# Single-residue changes in a nanobody against an antibiotic biosynthesis monooxygenase family protein

The target is an antibiotic biosynthesis monooxygenase family protein from Pseudomonadota.

Target sequence: MQNVKIVATIVVKPEYRQELVDEFLQLVFASRKEAGNIRYDLHQDLENPDRVVFFEIWKSQAAVEEHAASPHFQAFLKAIEGKTESVEIVTMRDLSENAAQ

Starting nanobody (VHH), numbered sequentially rather than by an antibody scheme: EVQLVESGGGVVQPGGSLRLSCAASGFTVSSAIMYWYRQAAGIERELIASIFPSGSTHYVDSVKGRFTISRDNSENTMYLQMNSLRAEDTGLYYCAALRNHNGLLNNYWGQGTLVTVSS

Computed backbone of the complex, before any changes:
Amino acid sequence: MQNVKIVATIVVKPEYRQELVDEFLQLVFASRKEAGNIRYDLHQDLENPDRVVFFEIWKSQAAVEEHAASPHFQAFLKAIEGKTESVEIVTMRDLSENAAQ
Amino acid sequence: EVQLVESGGGVVQPGGSLRLSCAASGFTVSSAIMYWYRQAAGIERELIASIFPSGSTHYVDSVKGRFTISRDNSENTMYLQMNSLRAEDTGLYYCAALRNHNGLLNNYWGQGTLVTVSS
């Protein structure tokens, strides 16, 4: 079974930072409850507090698709509308033999 | 330029059927997550159905067994077949596309098509 790894980088507008971080933490909490989720972690850039990064590991592409249809992902899409500078999502495969989690 | 254009809405009696269409331009429907939302008067819009690039589908409980999402890649069009319609299905129906193009995620919306279920 091939895990699916995702890095999502969001640059928020400064006036919405606290509001969005609270929403993102709710997204983390709910996403970790999904049966297909292995890892879902939120980080803030030390040099730019408006830039946050999600590291995600999913059991399968089907798990990612269920996440994208979930109520908490839909709430995330609504919450960020008009409040971000950018959203970048990169889906990745291993090139090296990477450590688990 | 990305555009989504809905059509097929109208007035139908309870128990009836309608087929909605969402014609896309500027991207290939099979390359994005395609969504149908509906919005009743005075209520926030809700996701009702999804079709993924893989062809997998997802439905909310209130429409399972009655609605079918599909796509026709040769026409670059997504559909929503709505059967056994009920008064509570009345609302404005939107298609949307969540597209990842070169790593950048964008969410695109159609204008909506009105479905009225009344006797």
């Amino acid at each position: 079974m091939q895990n699916v790894k995702i890095v999502a980088t969001i640059v928020v507008k400064p006036e919405y930072r606290q509001e969005l971080v609270d929403e993102f933490l709710q997204l983390v909490f709910a996403s970790r409850k999904e049966a297909g989720n292995i890892r879902y972690d939120l980080h803030q850039d030390l040099e730019n507090p408006d830039r946050v990064v999600f590291f995600e590991i999913w059991k399968s592409q089907a798990a990612v698709e269920e996440h994208a249809a979930s109520p908490h992902f839909q709430a995330f899409l609504k919450a960020i509308e008009g409040k971000t500078e950018s959203v970048e999502i990169v889906t990745m495969r291993d090139l090296s033999e990477n450590a688990a989690q | 330029e990305v555009q989504l254009v809905e059509s097929g809405g109208g007035v139908v009696q309870p128990g009836g059927s309608l087929r909605l269409s969402c014609a896309a331009s500027g991207f290939t429907v099979s390359s994005a997550i395609m969504y149908w939302y509906r919005q009743a008067a005075g209520i926030e819009r809700e996701l009702i159905a999804s079709i993924f690039p893989s062809g997998s589908t997802h439905y909310v409980d209130s429409v399972k067994g009655r609605f079918t999402i599909s796509r026709d890649n040769s026409e670059n069009t997504m559909y929503l077949q709505m059967n056994s319609l009920r008064a509570e299905d009345t609302g404005l129906y939107y298609c949307a596309a969540l597209r990842n193009h070169n790593g950048l995620l964008n969410n695109y919306w159609g204008q909506g098509t009105l479905v009225t279920v009344s006797s």

All structures and outcomes here are computed predictions, and none has been measured.

Step 1. Changing Asn100 to Leu in the binder's CDR3 is predicted to improve binding greatly. The asparagine hydrogen-bonds to the backbone of target Ile89, whereas the leucine packs against that residue. A hydrophobic contact appears to be worth more here than the polar bond, perhaps because burying an amide means stripping it of water. The Leu100 variant becomes the working design.

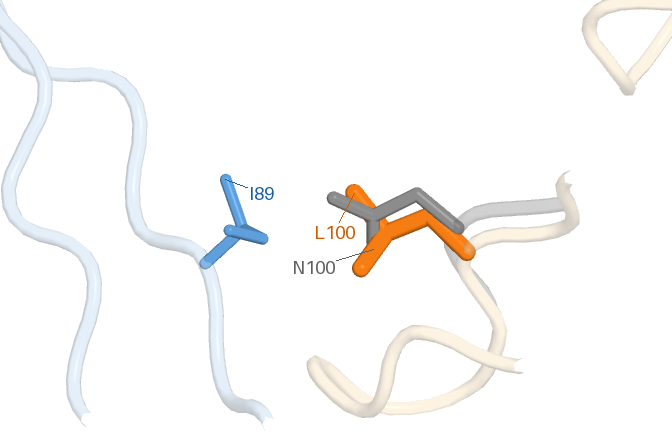
Asn100 to Leu, with the old side chain in gray, the new one in orange and target Ile89 in blue. In every panel, a dashed line is a polar contact in that particular model; a bond that most other predictions lack is treated as absent in the text.

Step 2. Asn107 to His, also in CDR3, leaves predicted binding about the same. The asparagine only grazes Leu77 on a target helix, and the histidine ring rests against it more fully. The added contact brings no evident benefit, so the working design keeps Asn107.

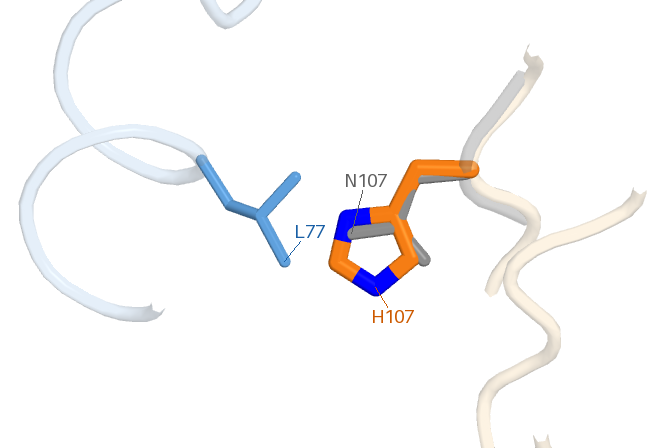
Asn107 to His, beside target Leu77.

Step 3. In CDR2, Ser54 to His is predicted to impair binding severely. The serine hydrogen-bonds to target Glu65, and the histidine keeps such a bond while also packing against the glutamate. These contacts do not explain the loss, though the ring may be too bulky for the site.

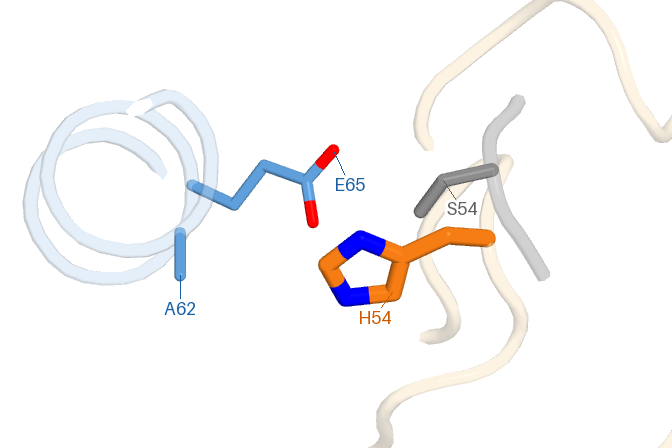
Ser54 to His, with target Ala62 and Glu65.

Step 4. Ser54 to Tyr is predicted to impair binding by a wide margin. The hydrogen bond to target Glu65 disappears, and the tyrosine lies against target Gln61 instead. The results for both rings suggest that a small hydrogen-bond donor fits best beside this glutamate, and Ser54 stays.

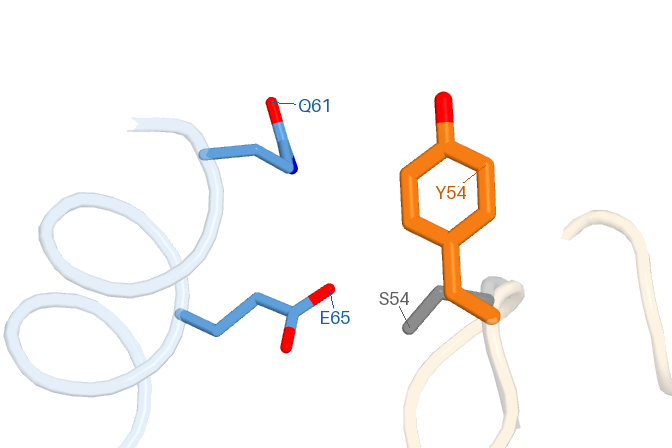
Ser54 to Tyr, with target Gln61 and Glu65.

Step 5. The CDR2 change Ser50 to Gly is predicted to impair binding sharply. The serine makes only marginal contact with target Ala69, and the glycine has no consistent partner on the target. So small a loss hardly accounts for the result; glycine's flexibility may loosen the strand leading into the loop.

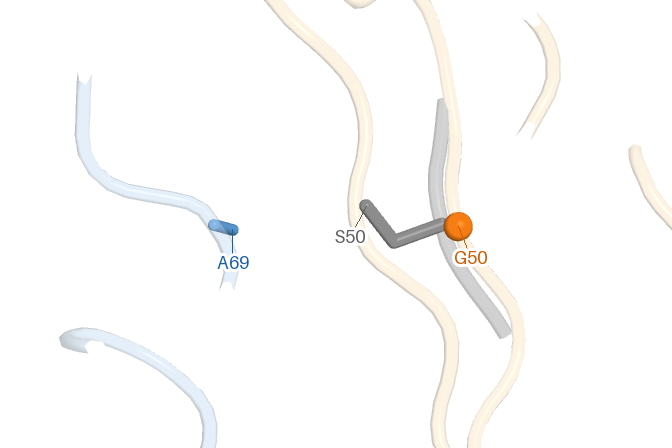
Ser50 to Gly, near target Ala69.

Step 6. Changing Phe52 to Val in CDR2 is predicted to impair binding greatly. The phenyl ring lies across target Glu65 and Ala68, and a short, branched valine probably cannot cover the same helical surface. The variant is not placed reliably on the target, so its contacts are unknown.

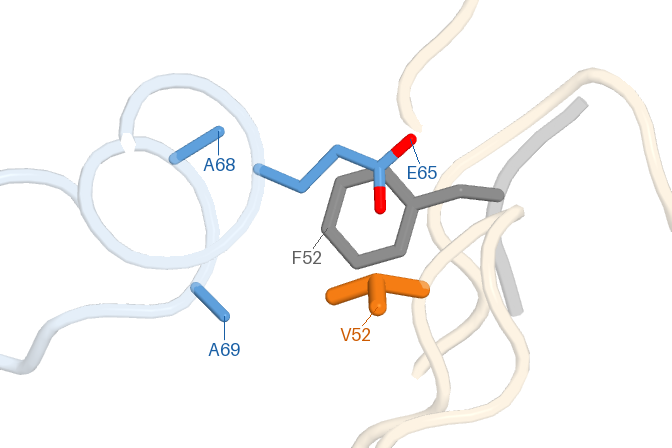
Phe52 to Val, with target Glu65, Ala68 and Ala69.

Step 7. In CDR3, Leu98 to Phe is predicted to impair binding strongly. Like the leucine, the phenylalanine contacts target Phe73 and Leu77. It also reaches target Ile89, but binder Leu105 loses its own packing on that residue. The larger ring may therefore crowd a neighbour in a hydrophobic cluster that is already well filled.

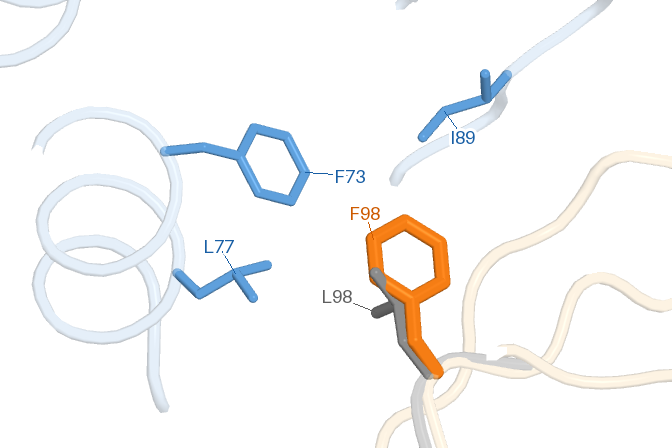
Leu98 to Phe, with target Phe73, Leu77 and Ile89.

Step 8. Leu105 to Phe, further along CDR3, is predicted to impair binding severely. The leucine pairs its backbone with that of Val87 on a target strand, while its side chain nestles against target Val87 and Ile89. No dependable binding arrangement emerges for the variant. Possibly the rigid ring cannot fit while the backbones stay within hydrogen-bonding distance.

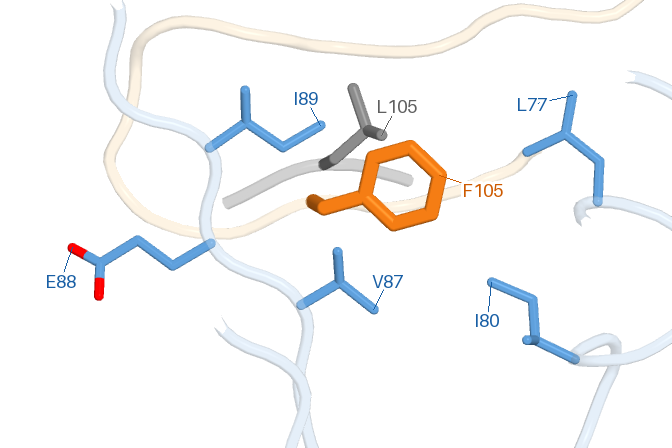
Leu105 to Phe, with target Leu77, Ile80, Val87, Glu88 and Ile89.

Step 9. Changing Leu98 to Ile is predicted to impair binding greatly. The isoleucine keeps the contact with target Leu77 but lacks the one with Phe73. Since the two side chains are isomers and similarly hydrophobic, the result points to shape: branching next to the backbone may suit this site poorly.

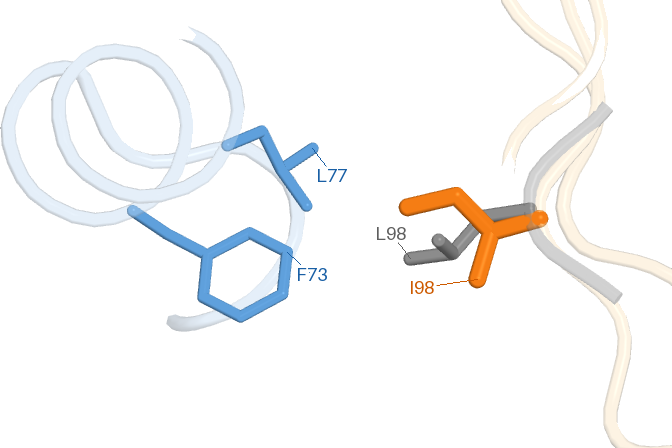
Leu98 to Ile, with target Phe73 and Leu77.

Step 10. In CDR1, Ile33 to Tyr is predicted to impair binding heavily. The isoleucine just brushes target Ala68, and the variant's position on the target is too uncertain to assign contacts. A lack of room for the long aromatic side chain is one possible cause.

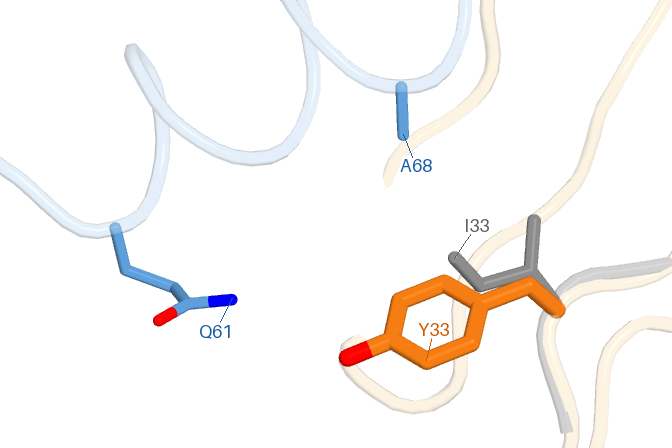
Ile33 to Tyr, with the variant laid onto the earlier design's pose and target Gln61 and Ala68 drawn.

Step 11. The CDR3 change Gly103 to Arg is predicted to improve binding. The glycine's backbone hydrogen bond to the backbone of target Ile89 is preserved, and the new side chain lies against target Glu88 and Val90. The gain plausibly comes from covering more of this strand. Positive charge near the glutamate may help too, although no salt bridge is modelled. Arg103 joins Leu100 in the working design.

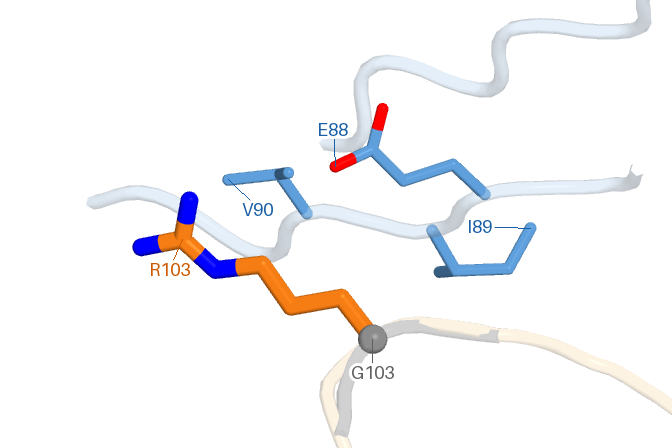
Gly103 to Arg, with target Glu88, Ile89 and Val90.

Step 12. Leu98 to Lys is predicted to impair binding severely. The leucine sits against target Phe73 and Leu77, while the lysine variant yields no trustworthy complex. Lysine lacks leucine's branched shape, and its charge would probably be costly to bury against these nonpolar residues.

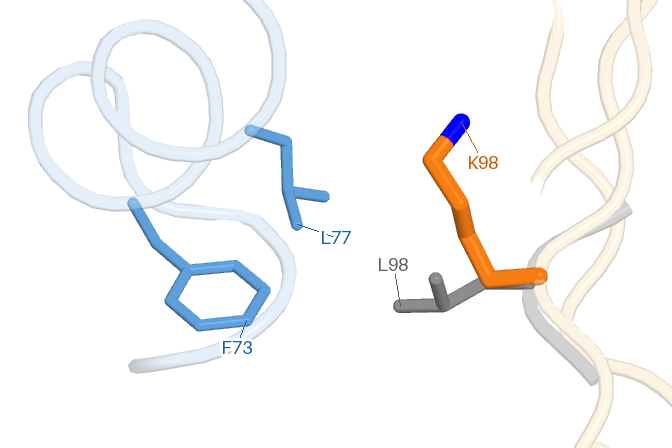
Leu98 to Lys, with target Phe73 and Leu77.

Step 13. With Ser56 to Gly in CDR2, predicted binding is essentially unchanged. The serine's hydrogen bond to target Glu65 gives way to a faint contact, and binder Phe52 no longer packs against target Ala68. The bond seems dispensable, perhaps because binder Ser54 still engages the same glutamate. The working design retains Ser56.

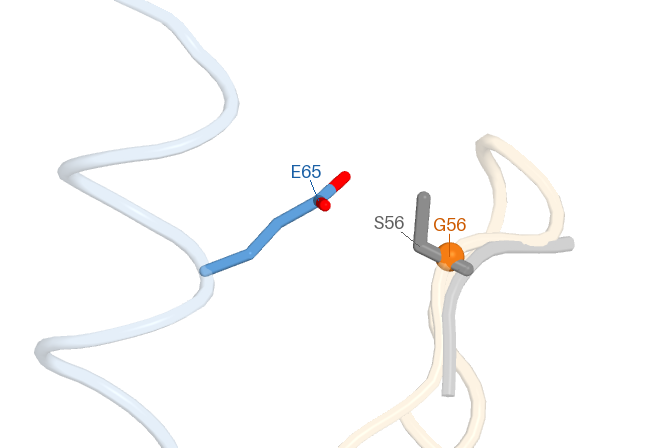
Ser56 to Gly, beside target Glu65.

Step 14. Leu98 to Ile, now made with Arg103 present, is predicted to impair binding. This time the isoleucine keeps both of the leucine's target partners, Phe73 and Leu77, and the penalty is smaller than in step 9. Losing the Phe73 contact thus cannot be the whole explanation, and a subtler mismatch in shape seems likely.

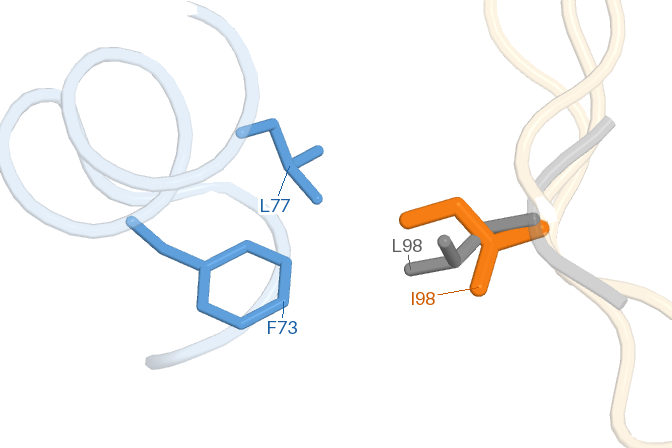
Leu98 to Ile, shown against target Phe73 and Leu77.

Step 15. Changing Phe52 to Lys is predicted to impair binding greatly. Where the ring covers target Glu65 and Ala68, the lysine runs along Glu65, Glu66 and Ala69 and forms a salt bridge with Glu66. Binder Ile33 gains packing against target Ala68 and Ala69, as does binder Tyr35 against target Gln74. In the binder's framework, however, Tyr37 and Leu47 stop packing against target Gln74, and Leu47 also leaves target Ala69. The new contacts apparently do not make up for those lost.

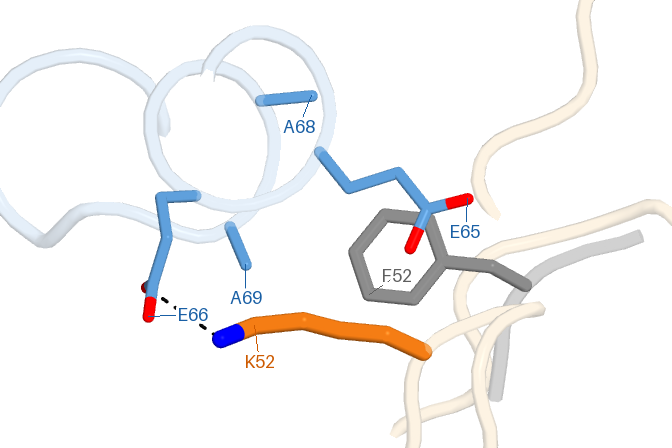
Phe52 to Lys, with target Glu65, Glu66, Ala68 and Ala69.

Step 16. Phe52 to Arg is likewise predicted to impair binding strongly. The arginine keeps contact with target Glu65, gives up Ala68 and forms a salt bridge with Glu66. The gains and losses elsewhere match those seen with lysine. Both long, positive side chains seem to shift the binder away from its framework contacts.

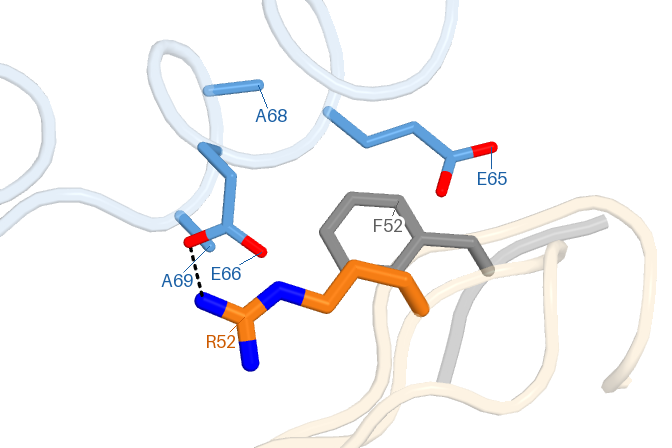
Phe52 to Arg, with target Glu65, Glu66, Ala68 and Ala69.

Step 17. Phe52 to Tyr, which adds a hydroxyl group, is predicted to impair binding sharply. The tyrosine still lies against target Glu65 and gains hydrogen bonds to the backbone of target Glu65 and Ala69, but its packing against Ala68 is gone. Together, the four replacements suggest that this site prefers a flat, wholly nonpolar ring.

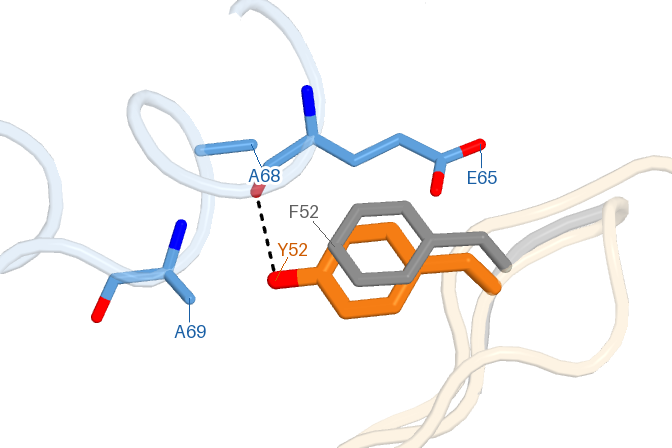
Phe52 to Tyr, with target Glu65, Ala68 and Ala69.

Step 18. In CDR1, Tyr35 to Leu is predicted to impair binding. The tyrosine hydrogen-bonds to the backbone of target Ala68, whereas the leucine has no hydroxyl and merely skims target Gln74. Binder Leu98 also loses its packing against target Phe73, so the tyrosine may both hold the helix and support the adjoining hydrophobic contact.

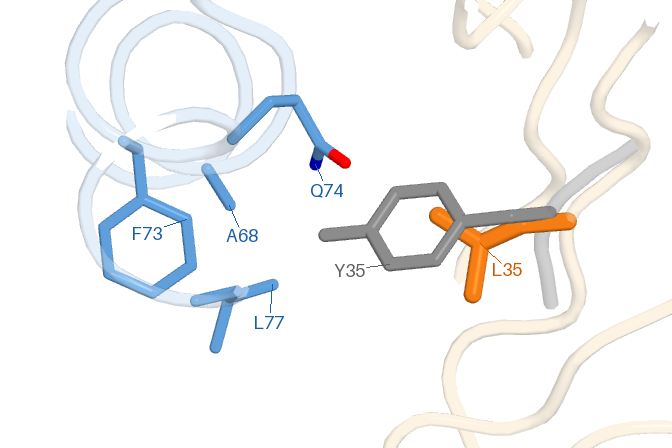
Tyr35 to Leu, with target Ala68, Phe73, Gln74 and Leu77.

Step 19. Changing Leu105 to Asp is predicted to impair binding severely. The backbone bond to target Val87 and the packing against Val87 and Ile89 dwindle to a glancing contact with Val87. Binder Arg103 loses its backbone bond to target Ile89, and binder Leu104 its packing against target Glu88. New contacts, from binder Tyr35 to target Leu77 and binder His101 to target Val90, do not compensate. A carboxylate on this hydrophobic surface probably pulls CDR3 out of its pairing with the strand.

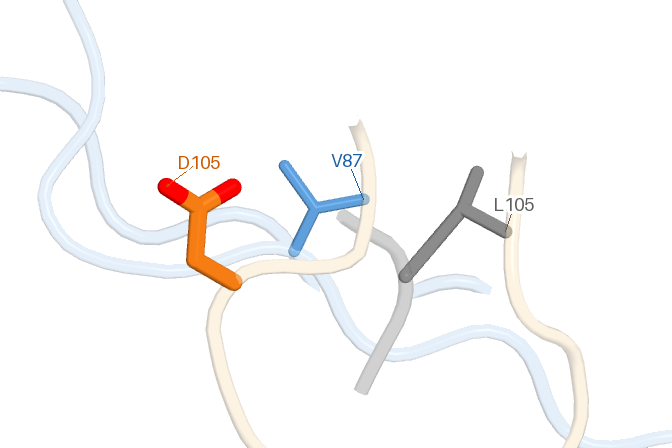
Leu105 to Asp, with the old binder laid onto the new pose and target Val87 drawn.

The best design overall carries Asn100 to Leu and Gly103 to Arg. Together they are predicted to improve binding greatly over the starting nanobody, and the interface is modelled with confidence.

Final sequence: EVQLVESGGGVVQPGGSLRLSCAASGFTVSSAIMYWYRQAAGIERELIASIFPSGSTHYVDSVKGRFTISRDNSENTMYLQMNSLRAEDTGLYYCAALRLHNRLLNNYWGQGTLVTVSS

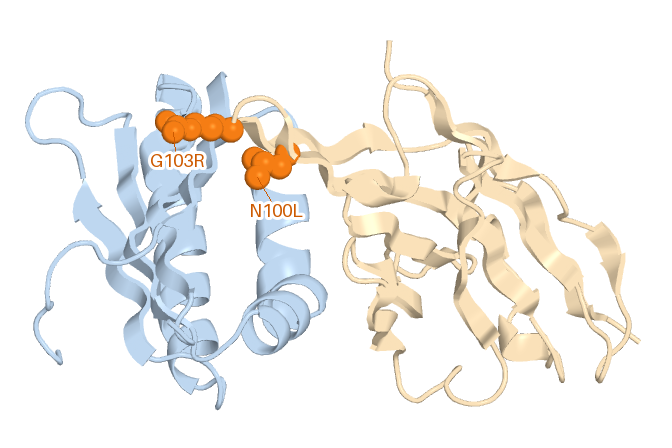
The whole final complex, with the target in pale blue, the binder in pale orange and the Leu100 and Arg103 side chains as orange spheres.

The predictions favor a CDR3 that pairs with the target strand from Val87 to Val90, through the backbones of binder residues 103 and 105, and covers it with side chains. That means leucines at 100 and 105 against target Ile89, Leu104 against target Glu88, and a long side chain such as arginine at 103. Beside them, binder position 98 favors leucine's particular shape against target Phe73 and Leu77.

On the target's helical surface, the favored binder has phenylalanine at 52, a small serine at 54 bonding to target Glu65, and tyrosine at 35 reaching the backbone of target Ala68. Binder positions 56 and 107 each tolerate the one change tried. Binder Tyr37, Leu47 and His58 add contacts around target Ala69 and Gln74, and binder Glu44 forms a salt bridge with target Lys78, though none of these is varied.

The predictions disfavor charged or aromatic residues at binder positions 98 and 105, bulky rings at 33 and 54, and glycine at 50. They also argue against trading Phe52 for a salt bridge or extra hydrogen bonds, and against assuming that close relatives, such as tyrosine at 52 or isoleucine at 98, will serve equally well.